Side-chain changes in a minibinder against an Aeromicrobium tetratricopeptide repeat protein

The target, a tetratrico peptide repeat group 5 domain-containing protein, has the sequence: MDWDELGETIDEISATPGRPARLAAYERLLATFAPGQEGRAEVLTCLADDLVDDGRLDDAEAAYRAAIDDGGRTVLEPRAGLLAVALARGDDAEVDELLAQLIVLSRAERLVIGDYEWIAESLEDAGRLRAALRWFTIPLRDIQPGDLDLMPPLCLDGRWRVRRALDLPVDAYDEAHDVWHEVNAAQA

The starting binder, of 88 residues, is: SFFVVVIVKWIKKHMKAVVFDGLEKLLEIKKLYKEGGDSEEIEKRVKELIKEVEKAAKEDGNRKYKLILIQLYHLLSFLKKEKKRKEK

The two are predicted to dock like this:
Amino acid sequence: MDWDELGETIDEISATPGRPARLAAYERLLATFAPGQEGRAEVLTCLADDLVDDGRLDDAEAAYRAAIDDGGRTVLEPRAGLLAVALARGDDAEVDELLAQLIVLSRAERLVIGDYEWIAESLEDAGRLRAALRWFTIPLRDIQPGDLDLMPPLCLDGRWRVRRALDLPVDAYDEAHDVWHEVNAAQA
Amino acid sequence: SFFVVVIVKWIKKHMKAVVFDGLEKLLEIKKLYKEGGDSEEIEKRVKELIKEVEKAAKEDGNRKYKLILIQLYHLLSFLKKEKKRKEK
Repeated sequence: MDWDELGETIDEISATPGRPARLAAYERLLATFAPGQEGRAEVLTCLADDLVDDGRLDDAEAAYRAAIDDGGRTVLEPRAGLLAVALARGDDAEVDELLAQLIVLSRAERLVIGDYEWIAESLEDAGRLRAALRWFTIPLRDIQPGDLDLMPPLCLDGRWRVRRALDLPVDAYDEAHDVWHEVNAAQA
Repeated sequence: SFFVVVIVKWIKKHMKAVVFDGLEKLLEIKKLYKEGGDSEEIEKRVKELIKEVEKAAKEDGNRKYKLILIQLYHLLSFLKKEKKRKEK
């Protein structure tokens, strides 16, 4: 199964009504993959996402770890998923360990914009506002405030949102957030 | 483009969090884009989805609707820019 076919199958599963049916469909799809086969890690990550939504955190953790152990390509980093689980459990030691692993991946340029958004929003939802601010900011560091076309807007918005929550002064990126919304909402 | 794959996965996550009944429309947009569908039709569908989310956001104060809107605006902006590059 190539990546386009896999993506279509995952989309069909994700749109299926009823969580037991979706989970069963992910398990059946997973069973069609040999260990290390391209796509297996992505299916595991999708299964884990649904297990988190179902409140089955132990099973979700196992699926994210299986995706990591598989080593195959994923759309988003499964360690971001483990972070979300650790935050939901209040497991501060595991959170710290995972953040250390994720910063290594960030420095190695192994994370995509969606990973930064996932990590930062998970931290924000858990009330870790200074950590969330750092993670929303990483993708913005090399972008000038006036380069609106380059802005990853969820990071720009998240940075703005957290800075307001921390009662920090308005800066050039906060102003860029306002302009980005004015321009893009007007074009819709 | 991998951008569309990533952004749609993330929009899907936010839609599930607010139990918004627009997931099939989002996935049809993704499918049409990946199949090389008409850019004007894709943009139209994104704009229609934006309007549905805006209506839902007015009825429900959940901030996750703002995140969905931001991502849809971003997707629309990407599609418009891609269309312009192809016209050159």

The site is largely helical and acidic. Binder helix 1 lies along the target's V75 and L76 loop and reaches E42, E117 and W118. Helix 2 faces target D4, E8 and D11, while helix 4 covers P153, L154, D157 and W180. All structures and binding effects here come from prediction, not laboratory measurement. Each candidate is made from the running best, and its changes carry forward only if it takes that place.

From what the model says, V5->E/Q71->S likely enhances binding. In helix 1, V5 rested against target V75, whereas E5 hydrogen-bonds to target W3, despite lying near the like-charged D4. In helix 4, the shorter S71 nearly loses contact with target L154. The new hydrogen bond may help, but the changes are not tested apart. This candidate becomes the running best.

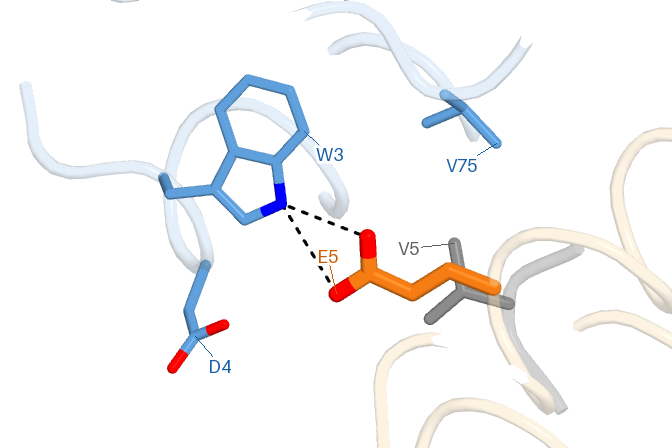
V5->E beside target W3, D4 and V75, with the old side chain gray, the new one orange and target residues blue. These views use one predicted model apiece and draw its polar contacts as dashes; the discussion ignores those that don't recur across predictions.

The W10->R/K16->R/A17->I/L67->Q variant is predicted to bind better. R10 gives up tryptophan's contact with target L154 but forms salt bridges to E117 and E121, while still lying against W118. R16 trades a salt bridge with target D50 for a hydrogen bond to the S14 backbone. Q67 keeps leucine's contact with target L154, and position 17 remains without a partner. Arginine seems suited to the glutamates, though credit belongs to the whole set, which becomes the running best.

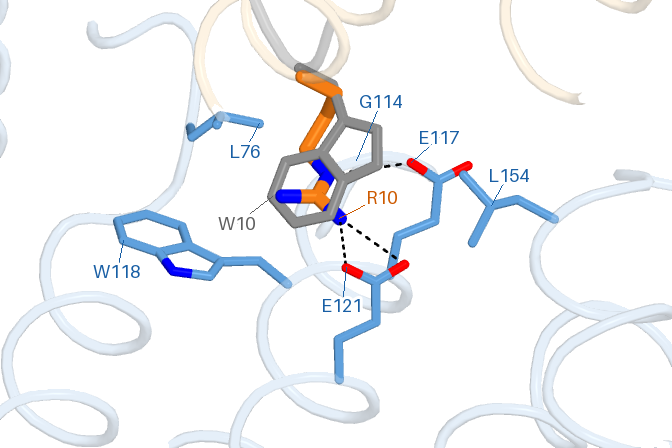
W10->R among target L76, E117, W118, E121 and L154.

The predicted annotation for K34->R/K66->I is affinity-neutral. Position 34, in helix 2, moves its salt bridge from target D4 to E8. In helix 4, I66 loses the bridge to target D157, which appears dispensable. Neither change is kept.

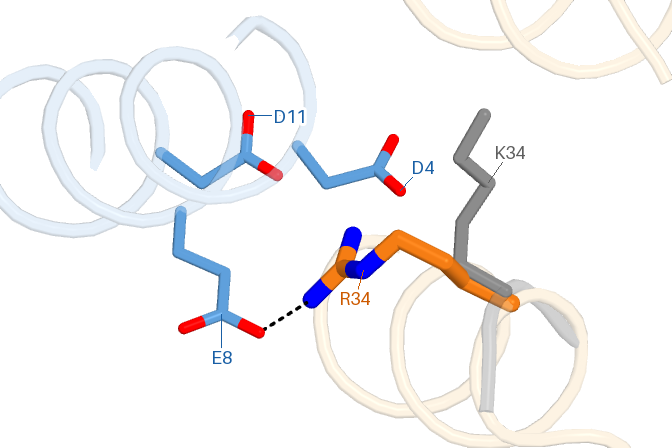
K34->R near target D4, E8 and D11.

If F2->L/E54->K/R63->I/H74->K is introduced, binding is expected to stay about the same. L2 loses contact with target R73 and V75. I63 gives up a salt bridge to target E124 but also escapes the like-charged R161, perhaps an even trade. K74 holds target P153 but not P152, and position 54 has no partner either way. The running best stands.

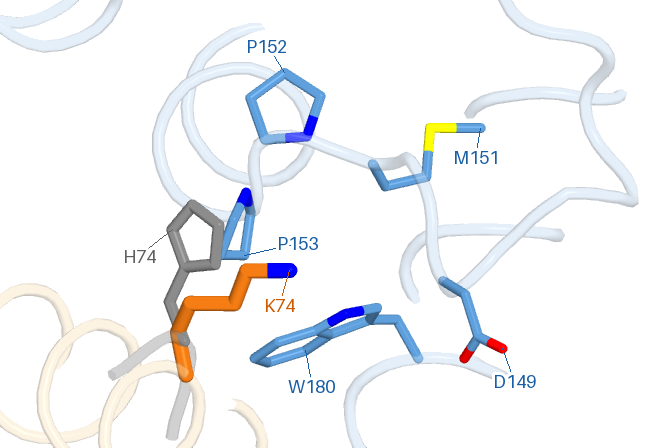
H74->K near target P152, P153 and W180.

From what the model says, V6->I/H14->K/N62->S/K81->F likely has no effect on binding. I6 meets target V112 as valine did, and K14 replaces a hydrogen bond to target E121 with a salt bridge. F81 loses contact with target D149, while loop position 62 stays out of the interface. Helix 1 keeps similar chemistry, which may explain the tie, and the set is dropped.

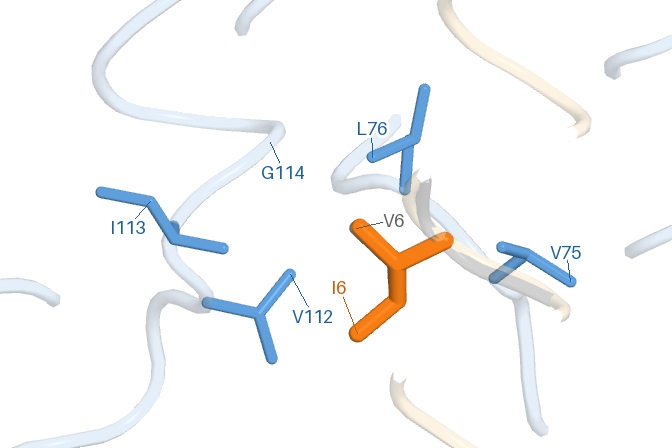
V6->I beside target V112, I113 and G114.

The K34->N/K64->R variant is predicted to bind about equally well. N34 loses the salt bridge to target D4, while R64 bridges target E121 as well as D125. Gain and loss may cancel, or both may matter little. Neither carries forward.

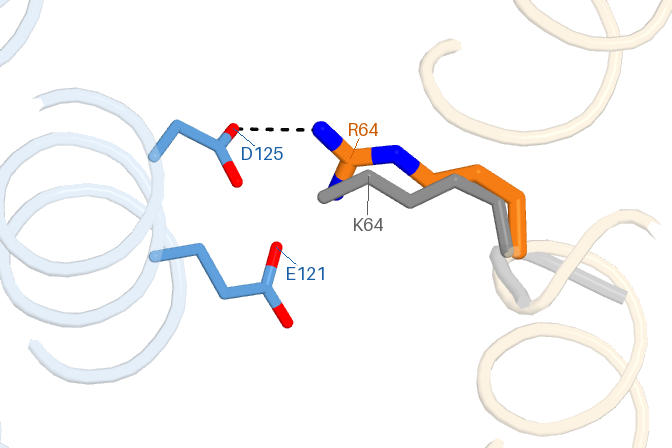
K64->R with target E121 and D125.

The computed annotation for K66->L/Q67->A/I70->K/Y73->K is affinity-neutral. Along helix 4, L66 loses the salt bridge to target D157, but K70 supplies one, and its long carbon chain preserves most of isoleucine's packing. A67 only grazes target L154, and K73 keeps W180 but loses N184. This face seems accommodating, and the running best is unchanged.

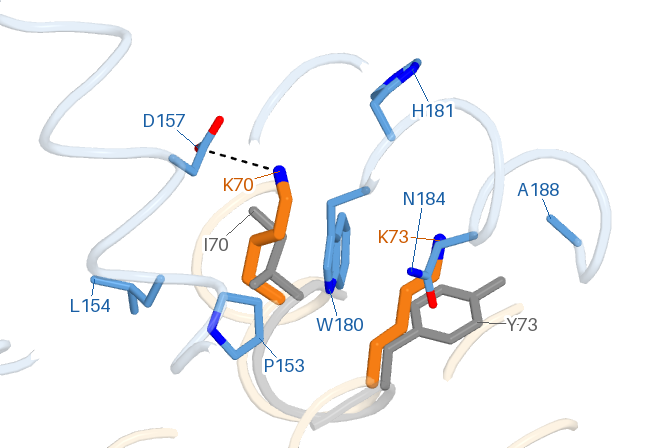
I70->K/Y73->K against target P153, L154, D157 and W180.

If K30->R/K31->Y/R63->Q/K66->R is introduced, the model expects much the same binding. R30 preserves the salt bridge to target D11, and position 31 still only brushes E8. Q63 leaves both target E124 and R161. R66 keeps its bridge to target D157 and hydrogen-bonds to H177, but approaches the positive R161, a possible offset. The set is not retained.

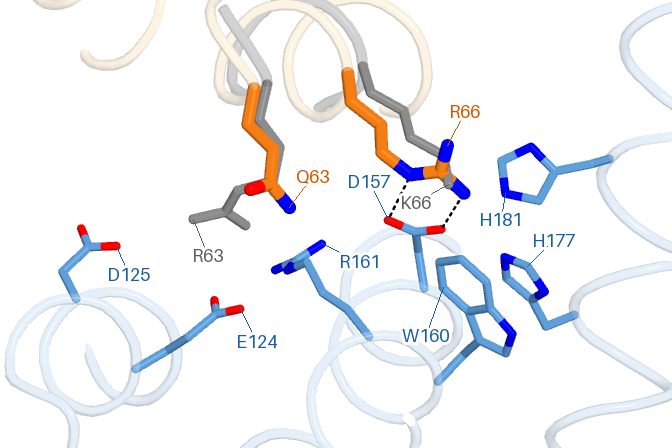
K66->R/R63->Q near target E124, D157, R161 and H177.

From what the model says, R10->W/L27->F likely leaves binding unchanged. Restoring tryptophan removes the salt bridges to target E117 and E121 but recovers packing on L154. In helix 2, F27 extends from target D11 to S14 and A15. Either this compensates, or arginine alone did not drive the earlier predicted gain. The running best keeps R10 and L27.

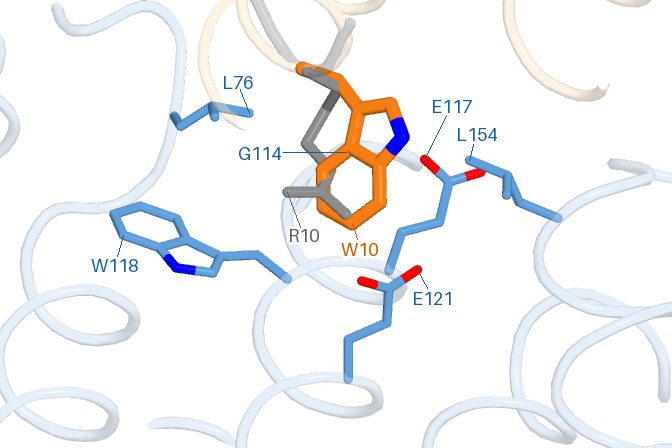
R10->W among target E117, W118, E121 and L154.

The L27->K/K30->V variant is modelled as binding about equally well. V30 loses the salt bridge to target D11, while K27 forms one with E12. Positive charge simply moves along an acidic helix, plausibly an even exchange, and the pair is dropped.

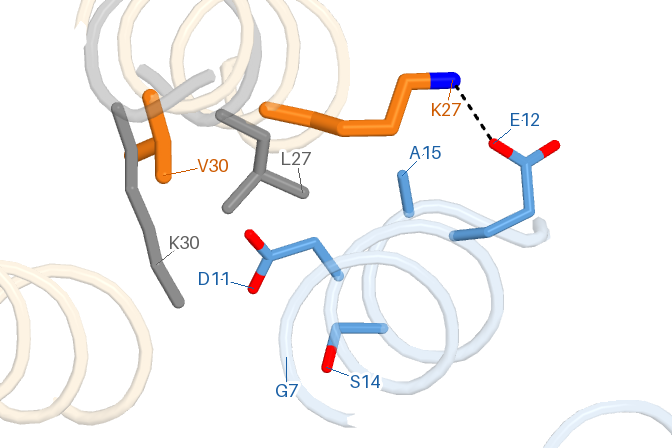
L27->K/K30->V facing target D11 and E12.

The predicted annotation for K9->H/S71->H is strongly affinity-reducing. K9 formed a salt bridge with target E42, hydrogen-bonded to T45 and lay against V75 and L76. The shorter, mostly uncharged H9 loses all of this and merely grazes target D11. H71 brushes target L76 instead of L154, and binder E5 and R10 also lose contacts. Losing lysine is a plausible cause, though added bulk at 71 may contribute. Both changes are discarded.

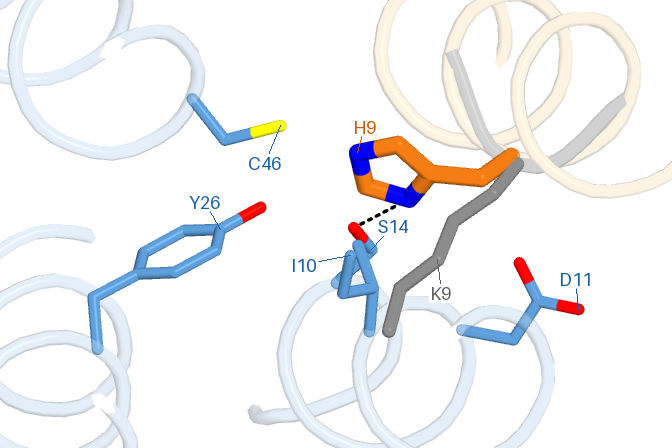
K9->H near target I10, D11, S14 and C46, with the old binder laid onto the new pose.

If H14->L/V19->G/L23->V/K81->E is introduced, binding is predicted to stay about the same. L14 cannot hydrogen-bond to target E121, and E81 loses contact with D149, suggesting that neither link is essential. Positions 19 and 23 make little or no target contact before or after. The running best holds.

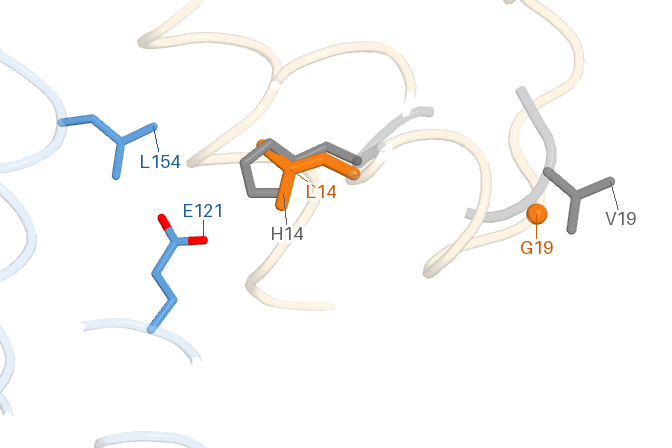
H14->L/V19->G, shown with target E121 and L154.

From what the model says, K12->L/R16->T/K34->I/E54->Q likely makes little difference to binding. L12 and T16 give up hydrogen bonds to target S14, the salt bridges to D11 and D4 from binder positions 12 and 34 disappear, and Q54 has no partner. The contacts do not explain why so much loss is tolerated. None of these changes is kept.

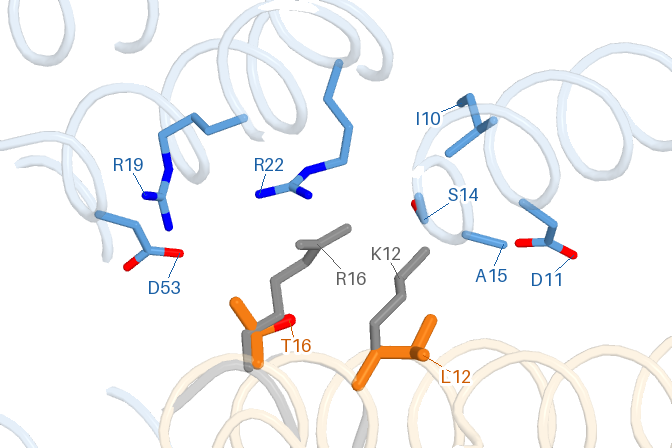
R16->T/K12->L near target D11, S14, R22 and D53.

The V6->F/K13->Q/E35->Q/Y73->F variant is expected to bind about as well. F6 spreads from target V112 onto I113 and G114. Q13 keeps contact with target W118 but loses L76 and the D49 salt bridge. Q35 removes a like-charge pairing with target E8, and F73 adds contact with A188. Extra packing may balance the lost bridge, and the running best remains.

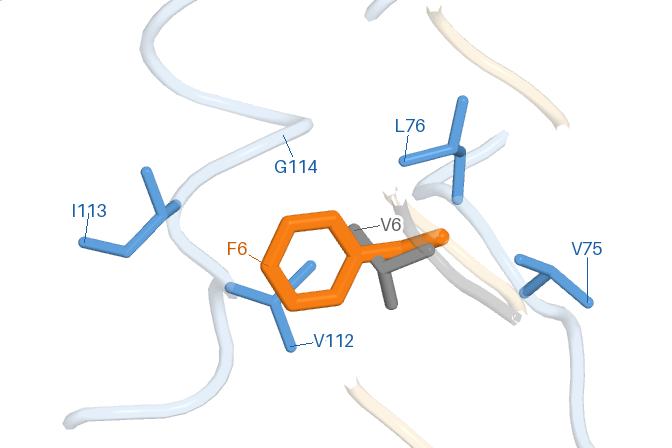
V6->F beside target V112, I113 and G114.

The modelled annotation for R10->D/H74->L is strongly affinity-reducing. D10 loses arginine's packing and salt bridges and sets a negative charge beside target E117. Binder E5, K9 and K13 also lose polar contacts. L74 keeps only target P153, as the tolerated K74 did, so suspicion falls on D10. Since tryptophan is accepted there, repulsion and lost bulk are likelier causes than the missing positive charge alone. The pair is discarded.

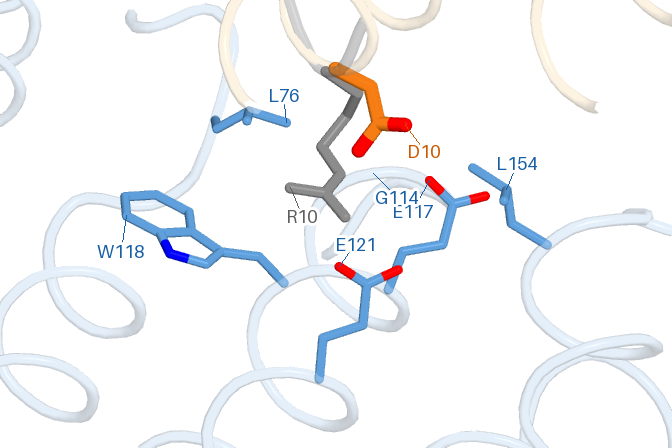
R10->D among target L76, E117, W118 and E121.

If F3->Y/E5->L/K13->E/K51->H is introduced, binding is predicted to weaken. E13 turns a salt bridge with target D49 into a like-charge encounter and loses packing on L76 and W118. L5 loses the hydrogen bond to target W3, while Y3 settles against I113 and H51 grazes A188. Neutral Q13 was tolerated, so charge reversal is a reasonable suspect, although L5 may share the cost. The set is dropped.

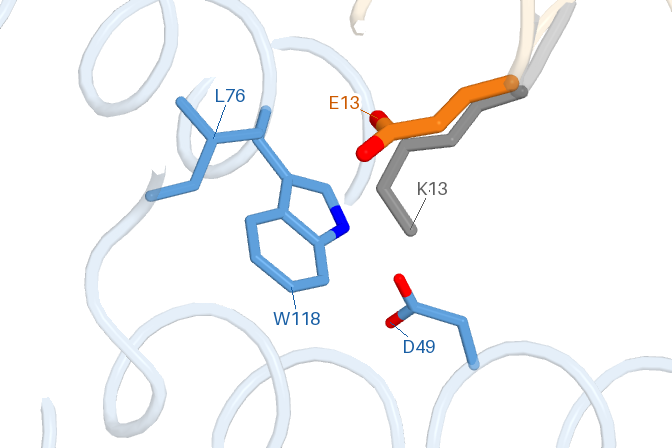
K13->E near target D49, L76 and W118.

The best design overall carries V5->E/W10->R/K16->R/A17->I/L67->Q/Q71->S and is predicted, with a confidently modelled interface, to bind far better than the start. Its sequence is: SFFVEVIVKRIKKHMRIVVFDGLEKLLEIKKLYKEGGDSEEIEKRVKELIKEVEKAAKEDGNRKYKQILISLYHLLSFLKKEKKRKEK

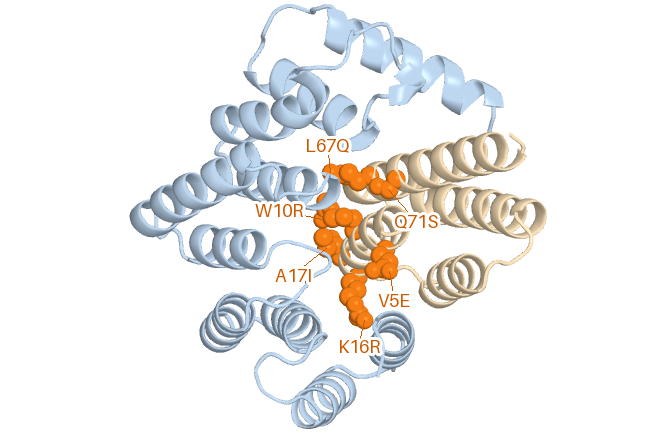
The final complex, with the target pale blue, the binder pale orange and side chains that differ from the start as orange spheres.

The predictions favor a binder anchored by helix 1, although changes tested in groups leave individual roles inferred. They favor lysine at 9, reaching target E42 and T45, and a large side chain at 10, arginine or tryptophan, against target E117 and W118. Position 13 suits lysine or glutamine near target D49 and W118, and the preferred design pairs E5 with target W3 and keeps a small serine at 71.

Helix 4 covers target P153, L154 and W180, with isoleucine or lysine at 70 and some latitude at 73. The salt bridges from binder positions 12, 30, 34, 63 and 66 appear replaceable. The changes to avoid are acidic residues at 10 or 13, which face target carboxylates, and histidines introduced together at 9 and 71.